# Nanobody swaps against a bacterial PilT domain protein

The target was a bacterial PilT domain protein: MNVKAFIDTNIFVYAAIQAADSLAKRESAVALLNSPTRYVVSTQVLNEFAAVLLKKKFSDKLIRTRVESIANECSIAVVDMKTIRLGWDLRQRYNLSLWDSLIAASALIAKCTILYTEDMQNGLLIDNSLHVVNPF

The starting nanobody, numbered sequentially along its chain, was: QVKLEESGGGLVQAGGSLRLSCAASGRGFSTNSYGWFRQTPGKERELVAAILRILLIIHYADSVKGRFTISRDNAKSTVYLQMNSLKPEDTAVYYCAARDSETKGRYWGPGTQVTVSS

Predicted starting complex, target first:
Amino acid sequence: MNVKAFIDTNIFVYAAIQAADSLAKRESAVALLNSPTRYVVSTQVLNEFAAVLLKKKFSDKLIRTRVESIANECSIAVVDMKTIRLGWDLRQRYNLSLWDSLIAASALIAKCTILYTEDMQNGLLIDNSLHVVNPF
Amino acid sequence: QVKLEESGGGLVQAGGSLRLSCAASGRGFSTNSYGWFRQTPGKERELVAAILRILLIIHYADSVKGRFTISRDNAKSTVYLQMNSLKPEDTAVYYCAARDSETKGRYWGPGTQVTVSS
Repeated sequence: MNVKAFIDTNIFVYAAIQAADSLAKRESAVALLNSPTRYVVSTQVLNEFAAVLLKKKFSDKLIRTRVESIANECSIAVVDMKTIRLGWDLRQRYNLSLWDSLIAASALIAKCTILYTEDMQNGLLIDNSLHVVNPF
Repeated sequence: QVKLEESGGGLVQAGGSLRLSCAASGRGFSTNSYGWFRQTPGKERELVAAILRILLIIHYADSVKGRFTISRDNAKSTVYLQMNSLKPEDTAVYYCAARDSETKGRYWGPGTQVTVSS
């Protein structure tokens, strides 16, 4: 069974940062990223990942290298007006935050059946096709 | 297509060291991910160590952390597993594996036997 899955920002953050208080989450994130699945991410996810690492004082060079590695290993969904309009609809129908609604919209447009994220209700089924899964 | 060939296995006393090599031929050495897996009879292959391209992750199984080191030499298109402080539990067939960055296809070497005597 060939599964198309979308990865939200925090999974990359946990995998990239070896904080002592999140070693178990790092292990889970690394295991997830070592899957044969070609994951989808959005331009929003890439920008959020970079912003988190900037806030944590990582160098621009290292951040760029890590963002480029995600872009090389994943399919990239561009957030455009189609995404934004669907996000508005999902926000109302599922009572999501703006940013979560855009993530869900990006995943739906990319035809993903799984959205891996820490920030939405685990087990939520969006539009009878997108399963929200908290991998932690 | 990627071809992998392991070498460096053998018999060693507990506490000893071995260095496994995995020669890669074909395309994409520097862009592929690599790993070492091991398998004992009747069990599934388990991941021992990996070098991932995503986020530039190096990962080890808990059972080998601090004892094993994975590395690669791009000039020789070779991946290594340095195994120190070997235990009888480390006895297994060790397989080198690659994953193509573009297709995510996985390729395996034929394996090399490591036997650690007590």

All structures and outcomes here were predicted by computation, and none was measured.

## CDR2 and its CDR3 partners

The first candidate combined I58T in CDR2 with R106Y in CDR3. The binder's I58 had only grazed target R26, and its R106 had grazed target N34. The pair was expected to make a far weaker binder. It could not be placed reliably on the target, and such faint original contacts did not explain why.

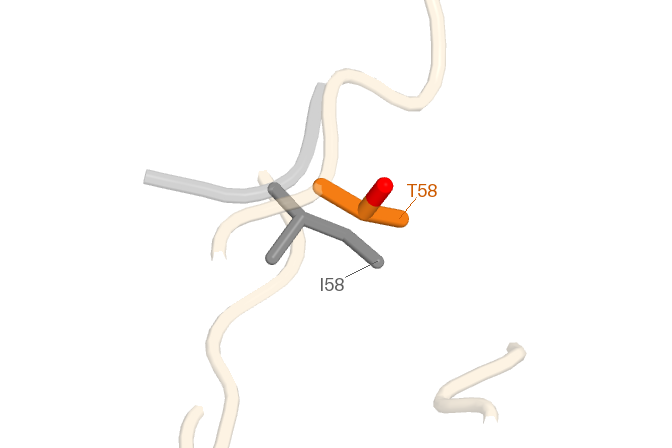
The I58T site, with the old side chain gray and the new one orange; target residues, blue in these close-ups, are too distant to appear here. Only one of the repeated predictions is pictured each time, with dashes for its possible hydrogen bonds; the text goes by what most predictions agree on, which may be fewer bonds.

Next came L55I and H59R, both in CDR2. The binder's L55 had nestled among target F12, A15, A16, F49, R66 and I70, with a backbone hydrogen bond to S69, while its H59 lay against target V30. A far weaker binder was expected, with no dependable pose. Isoleucine's branch near the backbone may have fitted the pocket poorly, or arginine's charge may have been unwelcome beside valine.

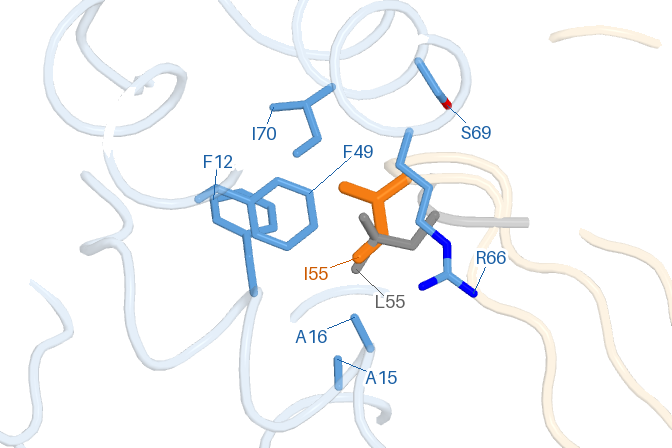
L55I with target F12, A15, A16, F49, R66, S69 and I70.

L55Y changed the same pocket residue, alongside S101G in CDR3, where serine had hydrogen-bonded to target E73 and, through its backbone, R38. This candidate was expected to be a far weaker binder, and its placement was uncertain. Tyrosine may have been too bulky, though the loss of serine could also have contributed.

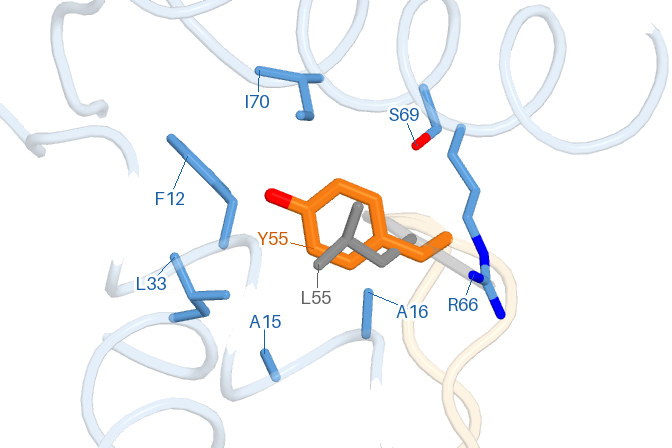
L55Y overlaid on the earlier pose, with target F12, A15, A16, L33, R66, S69 and I70.

S101G was then paired with I54T, at a CDR2 isoleucine resting against target L33, I70 and E73. The expectation was a far weaker binder. No reliable complex emerged, possibly because the smaller, polar threonine covered that largely hydrophobic patch poorly, although neither swap was tested alone.

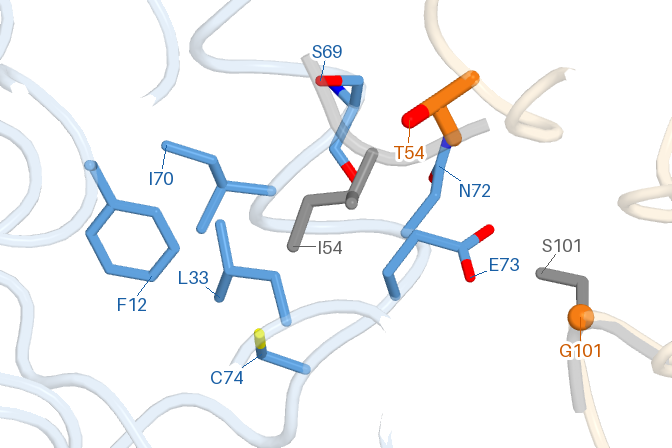
I54T and S101G overlaid on the earlier pose, with target F12, L33, I70 and E73 among the residues drawn.

## The CDR3 loop and the CDR2 tip

R99N replaced a CDR3 arginine that had hydrogen-bonded to the backbone of target N34 and leaned on P36. The candidate was expected to be a stronger binder and became the running best. The asparagine hydrogen-bonded to target N34 and sat against both S35 and P36, suggesting that a short polar side chain suited this loop. Elsewhere, binder L52 reached target L33 and binder R53 formed a salt bridge with target E73, while binder S101 lost its bond to E73.

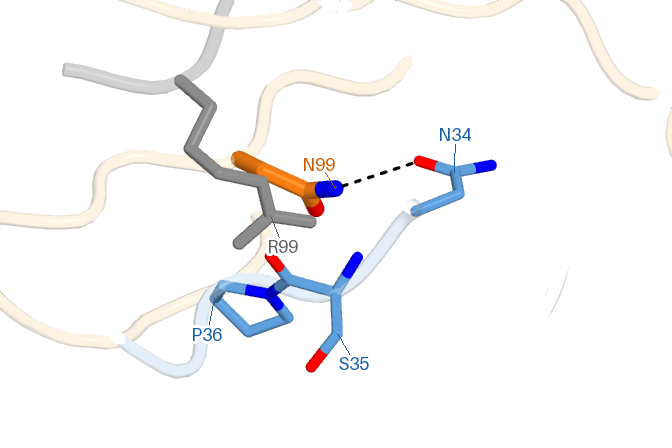
R99N with target N34, S35 and P36.

L55Q, tried alone, replaced the leucine enclosed by target F12, A15, A16, F49 and I70. It was expected to give a far weaker binder, and no trustworthy pose was found. Burying a polar amide among those hydrophobic residues was probably costly.

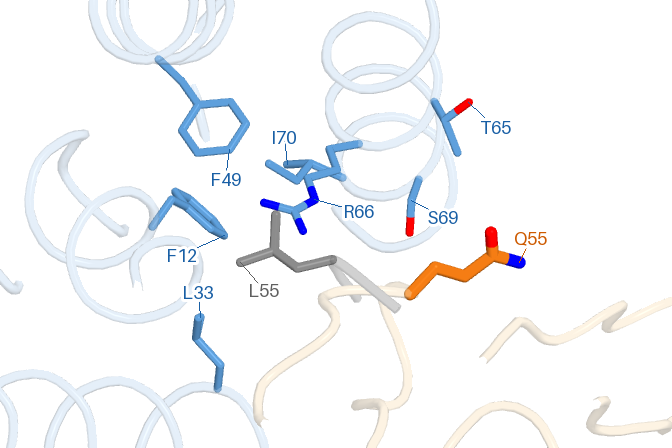
L55Q with target F12, L33, F49, T65, R66, S69 and I70.

S101G returned with K104Q, also in CDR3. By now the serine only brushed target R38, and the lysine brushed target N2 and P36. Expected to be a stronger binder, this candidate took over as the running best. Its G101 made no lasting contact, and its Q104 lightly touched target N2, P36, T37 and R38. Binder S33 gained a hydrogen bond to target N34, and binder L55 regained contact with target R66. Removing a positive charge near target R38 may have helped, but the swaps could not be credited separately.

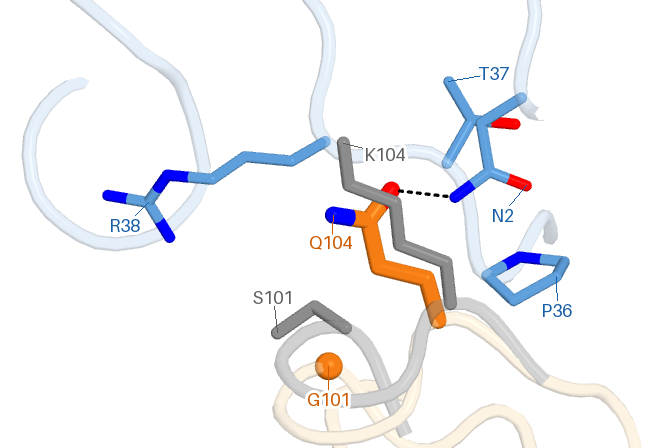
K104Q and S101G with target N2, P36, T37 and R38.

## The flanks of CDR2 and CDR3

L52T and I58D were tried together in CDR2. The leucine had lain against target L33 and N34, and the isoleucine had made a backbone hydrogen bond to target R26. A far weaker binder was the expected result, without a settled pose. Two polar replacements may have reduced hydrophobic contact or disturbed the loop's shape.

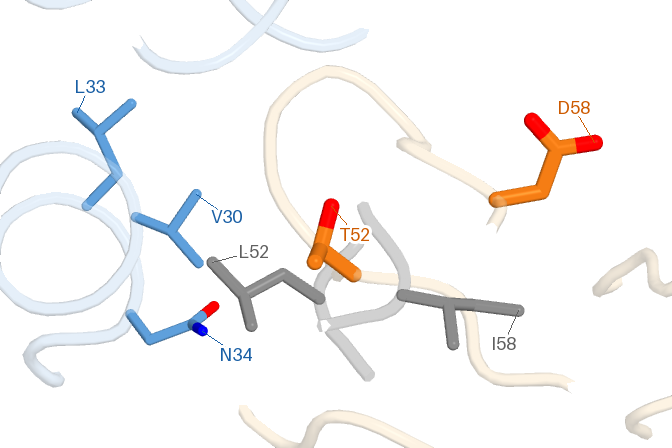
L52T and I58D with target V30, L33 and N34.

G105M added a long side chain to a CDR3 glycine that had scarcely touched target P36. This candidate was expected to be a far weaker binder. It could not be positioned with confidence, perhaps because the loop had little room for methionine.

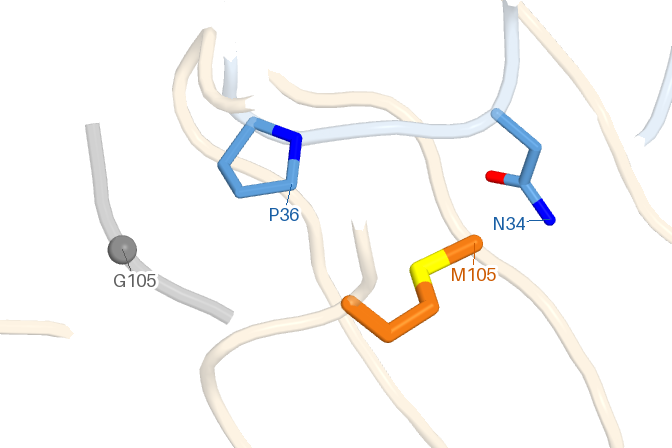
G105M overlaid on the earlier pose, with target N34 and P36.

I54W and R106F introduced two aromatics. The binder's I54 had contacted target F12, L33, I70 and E73, and its R106 had hydrogen-bonded to the backbone of target N34. Together they were expected to yield a far weaker binder, with no credible pose. Tryptophan may have crowded the patch, and phenylalanine's side chain could not donate a hydrogen bond.

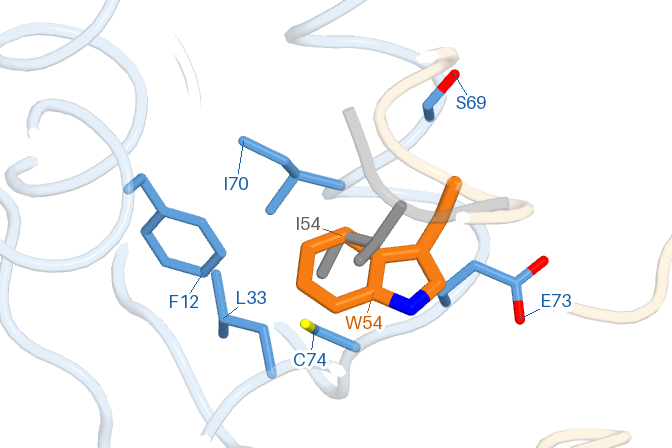
I54W with target F12, L33, S69, I70, E73 and C74.

G101N and G105S replaced two CDR3 glycines, the first without a persistent contact and the second just brushing target P36. A stronger binder was expected, and both swaps entered the running best. Binder N101 lay against target R38 and hydrogen-bonded to R38 and E73, including the latter's backbone. Binder S105 still only brushed P36, and binder S33 lost its bond to target N34. An amide both donates and accepts hydrogen bonds, making N101 a plausible contributor, though it was not isolated.

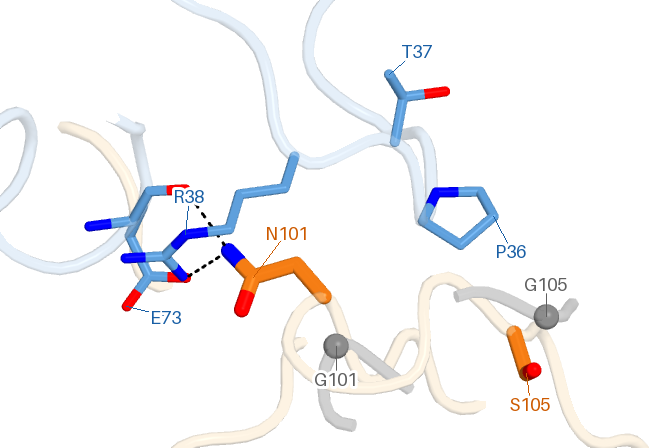
G101N and G105S with target P36, T37, R38 and E73.

## Around target S69, V30 and P36

L56F and H59S changed a CDR2 leucine that had grazed target T65 and S69, and the histidine resting on target V30. This candidate was expected to be a stronger binder and became the running best. Its F56 settled against T65 and S69, while its S59 kept only slight contact with V30. In CDR1, binder N32 and S33 gained hydrogen bonds to the target's S35 backbone and N34, respectively. The broad ring may have covered the helix better, although H59S could have shared the credit.

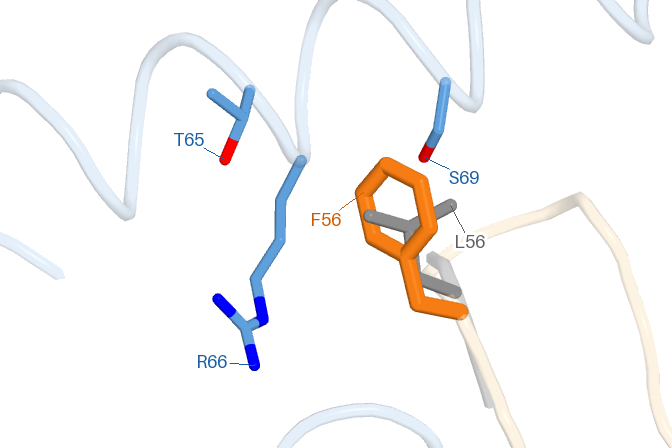
L56F with target T65, R66 and S69.

D100W replaced a CDR3 aspartate at the very edge of contact with target P36. The expectation was a far weaker binder, and its position on the target was unresolved. So slight a contact explained little, but the bulk or lost charge may have reshaped the loop.

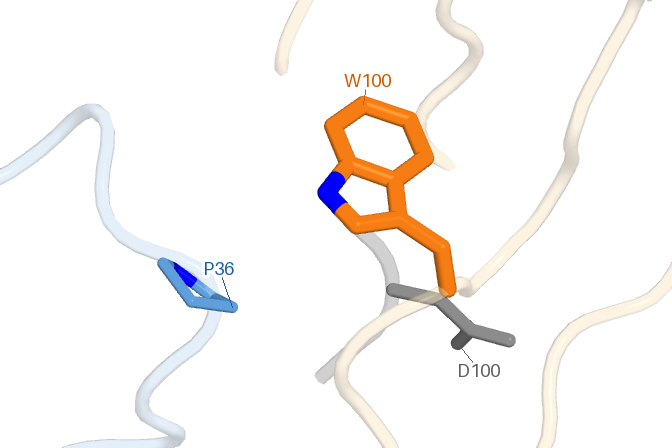
D100W with target P36.

I57S shortened a CDR2 side chain that had rested on target V30. It was expected to be a weaker binder and was not kept. Serine still met V30, but probably buried less hydrophobic surface. Both CDR1 hydrogen bonds disappeared, and gains that included a salt bridge from binder E102 to target R38 apparently did not compensate.

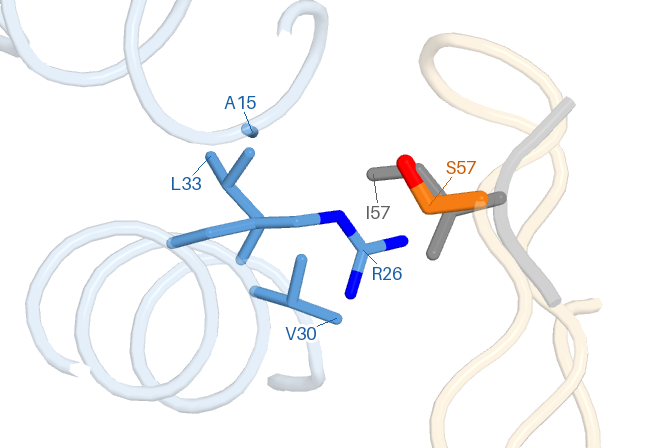
I57S with target A15, R26, V30 and L33.

N99R and Q104R placed two arginines in CDR3. The asparagine had hydrogen-bonded to target N34 and lain against S35 and P36, while the glutamine had touched target N2 and bonded to the R38 backbone. A far weaker binder was expected. Binder R99 kept only the P36 contact, and both CDR1 bonds were lost. Binder R104 gained a salt bridge to target E73 and bonds to the S35 and P36 backbone, but sat close to the positive R38. Repulsion there and the lost N34 bonds may both have mattered.

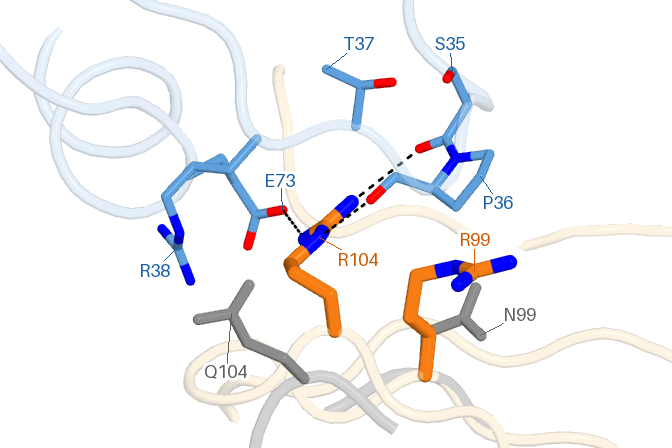
Q104R and N99R with target S35, P36, T37, R38 and E73, with the earlier binder overlaid on the new pose.

## What the target wants

The best design overall carried L56F, H59S, R99N, S101N, K104Q and G105S. It was expected to be a far stronger binder than the start, with a confidently modelled interface.

Its sequence was: QVKLEESGGGLVQAGGSLRLSCAASGRGFSTNSYGWFRQTPGKERELVAAILRILFIISYADSVKGRFTISRDNAKSTVYLQMNSLKPEDTAVYYCAANDNETQSRYWGPGTQVTVSS

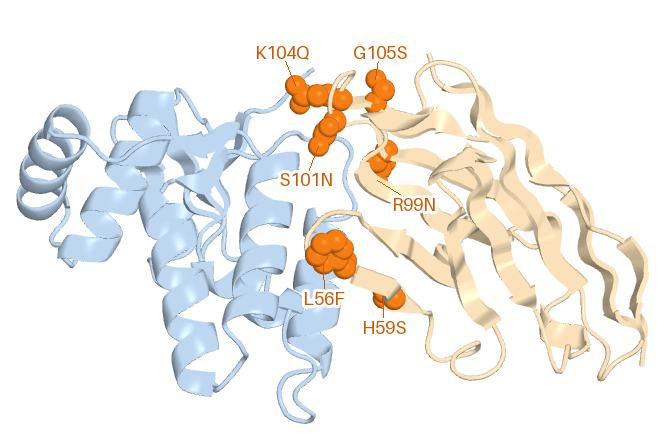
The whole final complex, with the target pale blue, the binder pale orange and the side chains changed from the start as orange spheres.

The predictions favored a hydrophobic CDR2 against the target's helices. Binder L55 filled the pocket around target F12, F49 and I70, supported by binder L52, I54 and I57, with binder F56 covering target T65 and S69 and binder R53 pairing with target E73.

Along the target's N34 to R38 loop, they favored neutral amides at binder positions 99, 101 and 104, and a small residue at 105. Binder N32, S33 and R106 supplied further hydrogen bonds.

The predictions argued against polar replacements at binder 55 or 57, bulky ones at 100 or 105, and arginines at 99 and 104 together. Every candidate that altered binder 52, 54, 55, 58 or 106 was expected to be a far weaker binder, though among these only position 55 was tested alone.